The surface covered here, on a molybdopterin-dependent oxidoreductase from Cyclobacterium, takes in an exposed strand, a helix and the loops around them. The binder is an 85-residue minibinder. Every structure and binding effect below is computed, not measured.

Target: MVDDLMQMGPEELRIKDKDGNRLTFKGVNLSKVLEKAGAPTSARIRGENLAKYILIHAKDGYQAVFSLTEVDSSFTDAMVLLVFQEDGKPLPPGIGPFRLVVPHEKKQARWVREVIEIEIKSANE

Starting binder: MTEEQAIRLAARLYEQNKDAAEEARRNGTIRIYAGYPEDVDPADMPTSFLFVLMPDGSALVFYEDENGEIVDRTYTIEELEEALQ

Backbone model:
């Protein structure tokens, strides 16, 4: 089997799980969503904005935090994808309609299921 | 989905969240809503969409179009309210 880290565009990601199974995720790059939503990006992540973070809210109350820098394409090549399809199918109940995929992390604790809301907040508040 | 479907879903999400979203906008916080309006059966939708009430009072949506492409569109609140009529 060919090792495919194939980018079909910023909204699609192919990976291999630890059992060797191929998974294809389709979604929206979180950094692109934040940029279009007017969050500080790139050169504006400095000074006070270094204390800002992203709070992910799941339907069941689960939460996870990311810094602005760890998802920003000017700071990292790592991807955080807001996914709505796996292998061409909508995500099943209990996981979707959206989840995060964070392929560079060894644990899937921040692969948040059932994402309903994303906030930009500041630690200085 | 079609753009016509997307604007109608965006309009319903706007209605269901507008007080909280407007408060976030007044406070200078950004909130992004994901998923479906309450009155949409997920089984009727092959994909989800993402809704953002922008600080400038516009709405930004992301959705998968009929060609399978992820597109984004920006609407005014007036356009969303017209879509509810």
């Amino acid at each position: 089997m060919v090792d495919d880290l194939m980018q079909m565009g910023p909204e699609e990601l192919r990976i291999k799980d630890k059992d060797g199974n191929r998974l294809t995720f389709k979604g929206v790059n979180l950094s692109k969503v934040l940029e279009k939503a007017g969050a500080p990006t790139s050169a504006r992540i400095r000074g006070e904005n270094l204390a800002k973070y992203i709070l992910i809210h799941a339907k069941d109350g689960y939460q996870a935090v990311f810094s602005l820098t760890e998802v920003d394409s000017s700071f990292t090549d790592a991807m955080v994808l807001l996914v709505f399809q796996e292998d061409g199918k909508p995500l099943p109940p209990g996981i979707g309609p959206f989840r995060l995929v964070v392929p560079h992390e060894k644990k899937q604790a921040r692969w948040v299921r059932e994402v309903i809301e994303i906030e930009i907040k500041s630690a200085n508040e | 989905m079609t753009e016509e479907q997307a604007i109608r879903l965006a309009a319903r999400l706007y209605e269901q969240n507008k007080d909280a979203a407007e408060e976030a906008r007044r406070n200078g916080t950004i909130r992004i809503y994901a998923g479906y309006p309450e009155d949409v059966d997920p089984a009727d939708m092959p994909t989800s969409f993402l809704f953002v009430l922008m600080p400038d009072g516009s709405a930004l949506v992301f959705y998968e179009d009929e060609n399978g492409e992820i597109v984004d569109r920006t609407y005014t609140i007036e356009e969303l309210e017209e879509a509810l009529q």

Mutations are always in the binder. Each design is built on and compared with the reference, the best design so far, initially the starting binder.

We begin with I30Y and R31Y on the binder's first strand, written I30->Y + R31->Y. I30 rests against target A37, G38, A39 and I120, while R31 forms salt bridges with target E117 and E119. With these mutations, the binder is expected to bind less tightly. Y30 keeps the packing but loses a backbone hydrogen bond to target I120. Y31 hydrogen-bonds to target E117 but, being neutral, cannot replace the salt bridges. Either loss could matter.

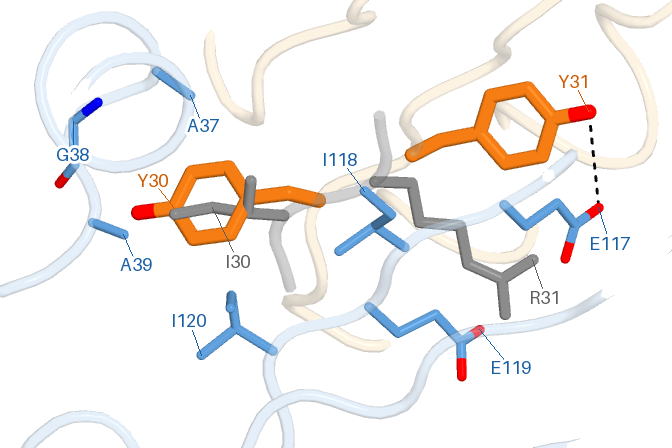
I30->Y + R31->Y beside target A37–A39 and E117–I120, with old side chains gray, new ones orange and target residues blue. Here and below, any dashes link polar atoms that lie close in one sampled model; the text counts only contacts that most of the models share.

In P55->E + G68->S, loop residue P55 only grazes target A37, and the G68 backbone hydrogen-bonds to target K26. Relative to the reference, predicted binding improves. E55 makes a backbone hydrogen bond with target A37 and packs against G38, while S68 has no lasting contact. Proline lacks an amide hydrogen, so replacing it may be what permits the bond. Both mutations carry forward.

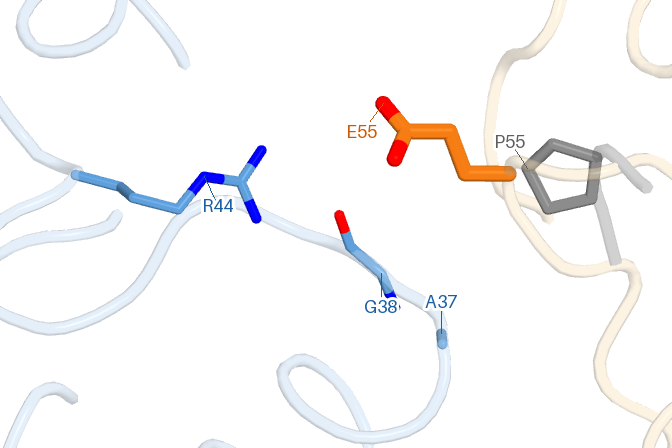
P55->E near target A37, G38 and R44.

Next comes Y36->V + F62->Y. Loop residue Y36 touches target G96 and P97 and hydrogen-bonds to the L91 backbone; F62, on the third strand, lies against target M8 and V28. Carrying these mutations, the binder is improved in modelled binding. V36 gives up its contacts, but Y62 stays on target M8 and gains a hydrogen bond to its backbone. The added hydroxyl plausibly anchors the ring, though neither mutation is tested alone. This becomes the reference.

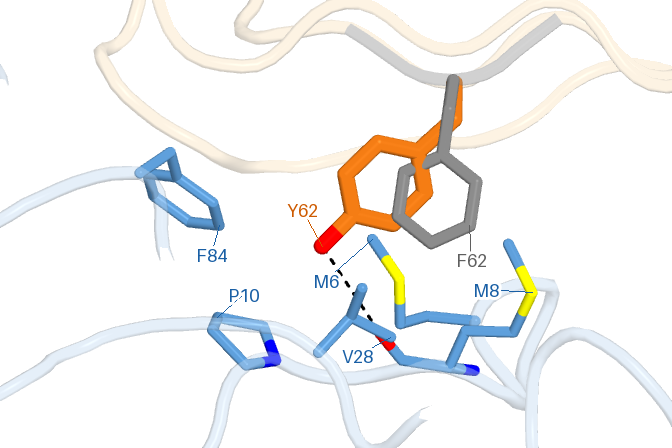
F62->Y among target M6, M8, P10, V28 and F84.

A34->I + R73->L changes an alanine that sits against target F98, V115 and I116, just beyond the first strand, and an arginine with no stable contact. The pair greatly weakens predicted binding. I34 reaches target L82 and I118, but binder I30 loses target A37 and binder E55 loses target G38. Extra bulk may push the binder out of its seat.

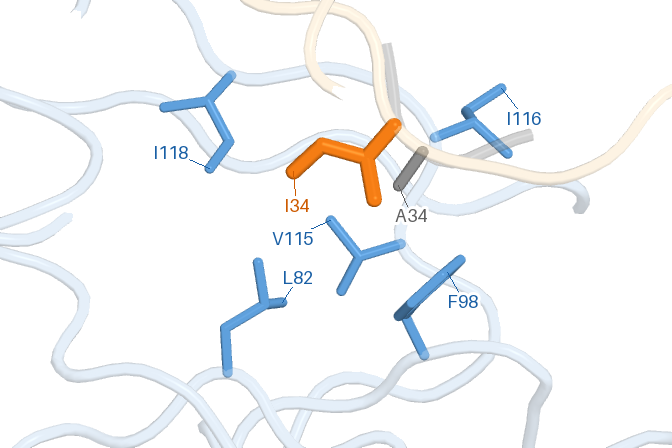
A34->I with target L82, F98, V115, I116 and I118.

R31->W + G35->N replaces the arginine paired with target E117 and E119, and a glycine whose backbone bonds to target I116. In this variant, computed recognition of the target is far poorer than in the reference. No reliable bound arrangement emerges, so contacts cannot explain the result. Losing the charge or glycine's backbone freedom could each contribute.

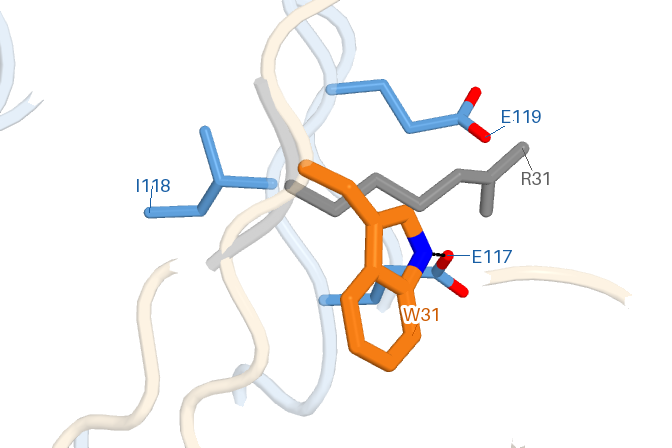
R31->W beside target E117, I118 and E119.

R31->Y + M54->F alters the same salt-bridging arginine and a second-strand methionine resting on target A37. Binding drops sharply, per the model. The binder's placement is too uncertain to read, though the missing charge and a rigid ring against the helix are both suspects.

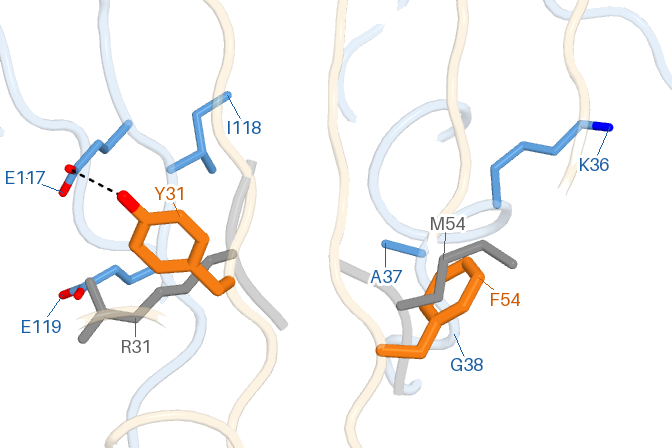
R31->Y + M54->F with target K36–G38 and E117–E119.

I30->M + I32->P changes two residues that bond backbone to backbone with target I120 and I118, respectively; I32 also touches target V33. The binder is expected to bind much less tightly. There is no dependable structure to inspect, but proline cannot donate a backbone hydrogen bond and probably disrupts the strand pairing.

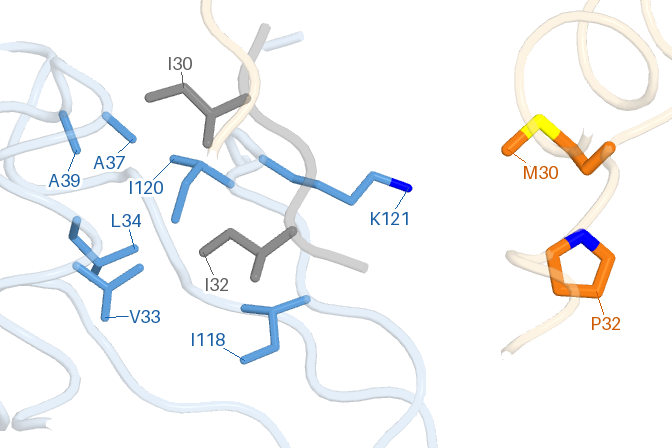
I30->M + I32->P laid onto the reference pose, near target V33, L34, A37, I118 and I120.

In M45->D + I70->R, loop residue M45 has no regular contact, and I70, on the fourth strand, lies against target P10 and F84. Predicted binding persists about unchanged. D45 makes no steady contact either, and R70 touches the same two target residues, perhaps because arginine's hydrocarbon stem can stand in for isoleucine. The reference stays.

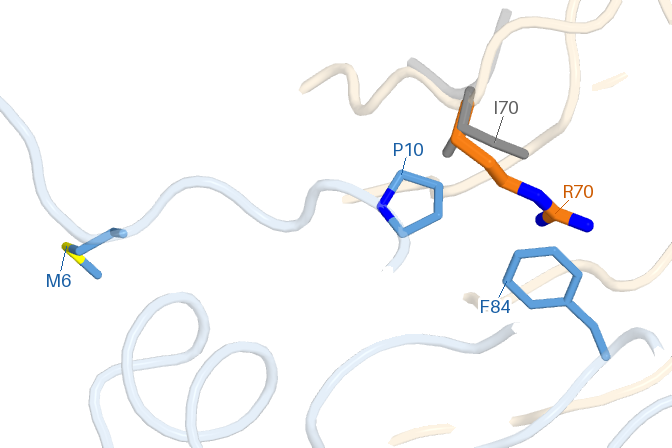
I70->R near target M6, P10 and F84.

S48->D + E55->R changes two loop residues: S48 touches target F84, and E55 holds target A37 and G38. The binder is severely impaired in modelled binding. D48 still meets target F84, putting a charge against a nonpolar ring. R55 merely brushes target A37, and binder Y62 loses its hydrogen bond. Arginine has an amide hydrogen too, so removing proline is evidently no guarantee of the backbone bond at 55.

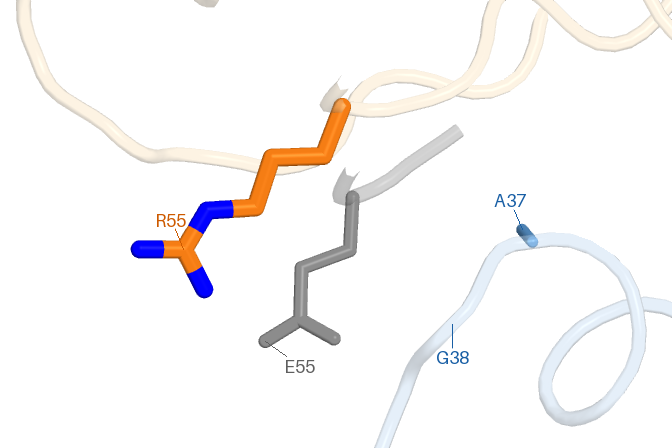
E55->R beside target A37 and G38.

A34->H + Y62->L replaces the alanine against target F98, V115 and I116, and the tyrosine bonded to target M8. This weakens predicted binding by a large margin. The binder shifts: H34 touches target P97 and F98, and the backbone bonds to I116 and I120 disappear. L62 packs on target M8 but has no hydroxyl to offer. Crowding at 34 may again be involved.

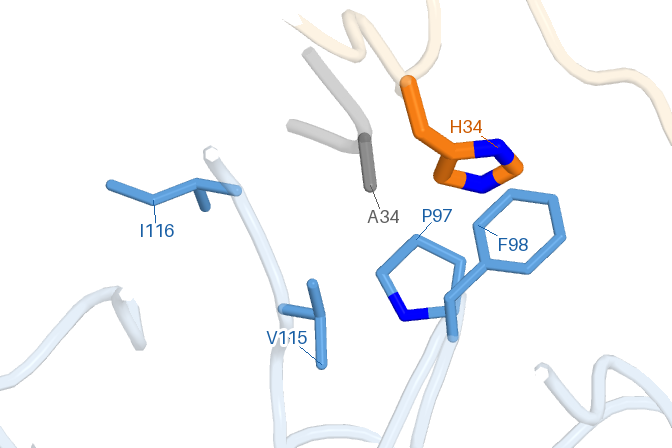
A34->H with target P97, F98, V115 and I116.

In V52->W + D72->I, both original residues make only glancing contact, V52 with target V33 and A37, and D72 with target Q7, M8 and K36. Computed recognition is far poorer than in the reference. W52 presses on target K36 and A37, and I72 on target D4, M8 and K36, but binder E55 loses its hold and binder I32 leaves target I118. The new bulk seems to displace existing contacts.

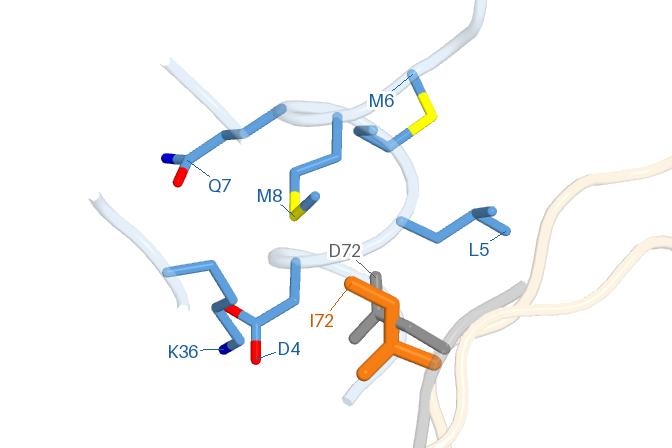
D72->I near target D4–M8 and K36.

Y33->I + A34->I changes a tyrosine lying on target E117 and the alanine against target F98, V115 and I116. Binding falls steeply, per the model. I33 keeps the contact with target E117. I34 again reaches target L82 and I118, and again binder I30 and E55 lose contacts at the helix end. The repetition points to position 34.

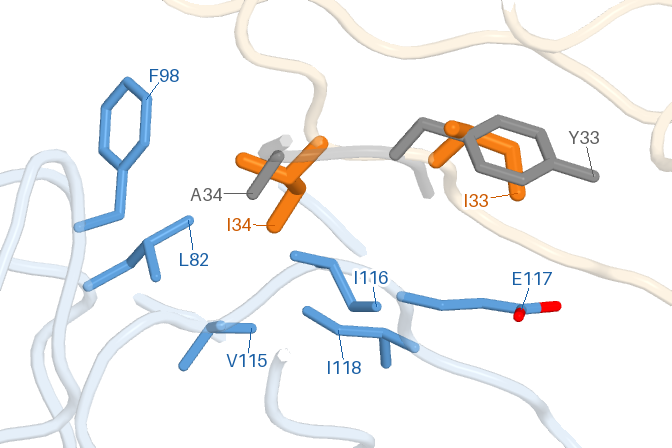
Y33->I + A34->I with target L82, F98 and V115–I118.

In M54->I + V71->I, M54 rests on target A37, while V71 has no persistent contact. The binder is expected to bind far less tightly. I71 adds no contact, I54 only skims target K36, and binder E55 loses its backbone bond. Methionine's flexible, unbranched chain may fit the helix better than a branch or a ring.

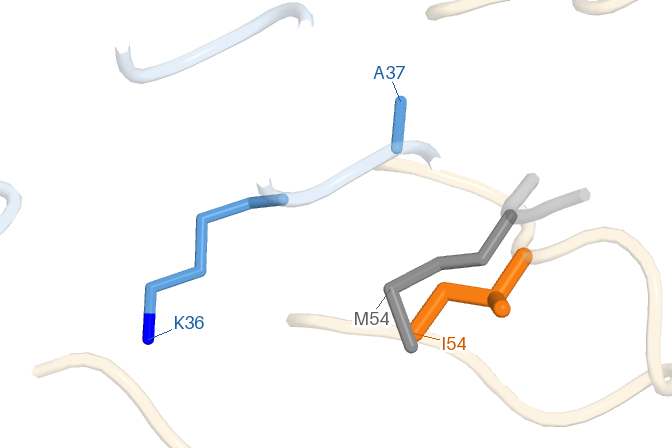
M54->I beside target K36 and A37.

R31->H + V52->W replaces the arginine bridging target E117 and E119, and the valine grazing target V33 and A37. Predicted binding deteriorates greatly. H31 hydrogen-bonds to both glutamates, but a mostly neutral histidine probably attracts them less. W52 packs along the target helix, and once more binder E55 loses its backbone bond.

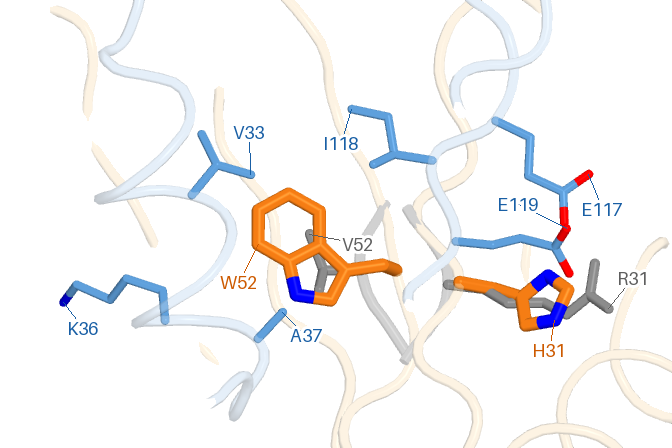
R31->H + V52->W with target V33, K36, A37 and E117–E119.

R31->E + E55->Q alters the partner of target E117 and E119 and the residue holding target A37 and G38. The binder is strongly impaired in modelled binding. E31 brings negative charge close to both glutamates, which should repel it. Q55 hardly reaches target A37, and binder Y62 loses its hydrogen bond.

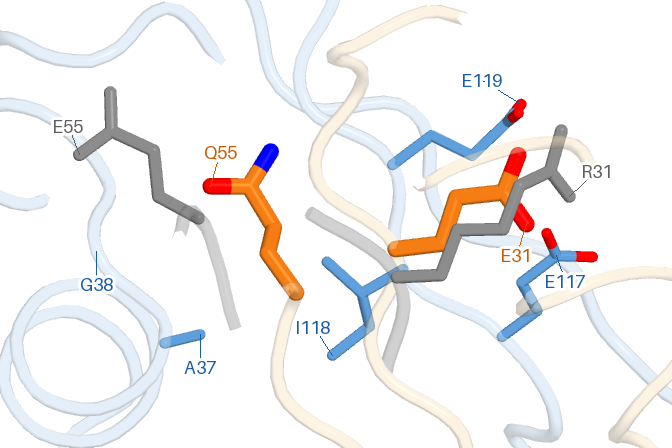
R31->E + E55->Q near target A37, G38 and E117–E119.

L50->M + V52->A changes the second strand, where L50 packs against target L82 and F98, and V52 lightly touches target V33 and A37. The pair greatly weakens predicted binding. M50 keeps target F98 but trades L82 for M8 and V33, while A52 just grazes A37. Looser hydrophobic packing is possible, though the contacts give no clear explanation.

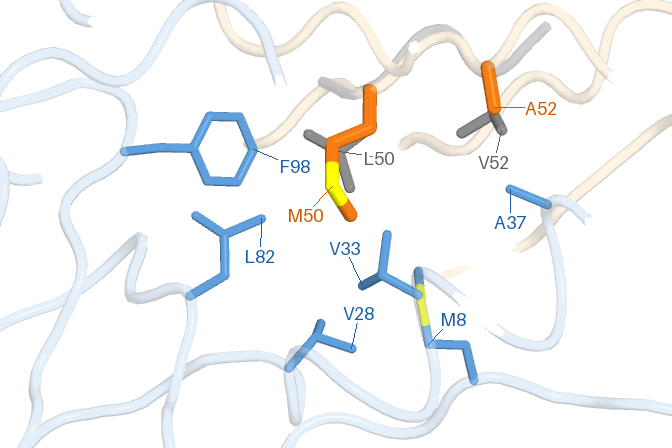
L50->M + V52->A with target M8, V28, V33, A37, L82 and F98.

The best design overall carries Y36->V + P55->E + F62->Y + G68->S. It is predicted to bind far better than the starting binder, with a confidently modelled interface.

Final binder: MTEEQAIRLAARLYEQNKDAAEEARRNGTIRIYAGVPEDVDPADMPTSFLFVLMEDGSALVYYEDENSEIVDRTYTIEELEEALQ

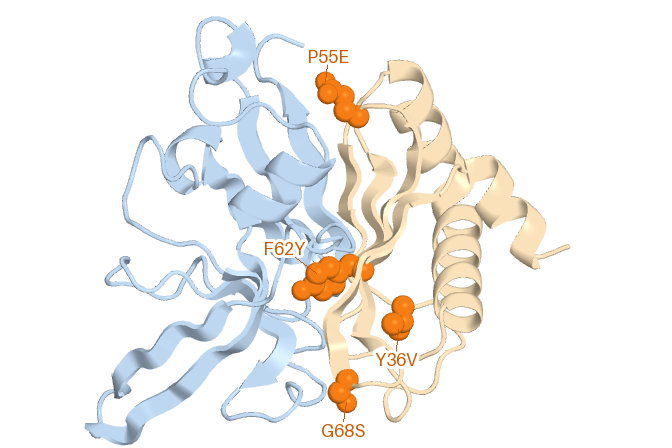
The final complex, with the target pale blue, the binder pale orange and side chains that differ from the start as orange spheres.

Because mutations come in pairs, advice on any one position is an inference. The predictions favor a binder that pairs its backbone, from 30 to 35, with target I116, I118 and I120. That stretch wants hydrophobic side chains at 30 and 32, arginine at 31 facing target E117 and E119, and small residues at 34 and 35. Elsewhere, they favor binder L50 on target L82 and F98, V52 and M54 beside the helix, E55 at its end, and Y62 bonded to the target M8 backbone. Binder positions 45 and 70 appear more tolerant. The predictions argue against proline in the pairing strand, a neutral or acidic residue at 31, and bulk at 34 or 52, where new contacts repeatedly come at the cost of existing ones.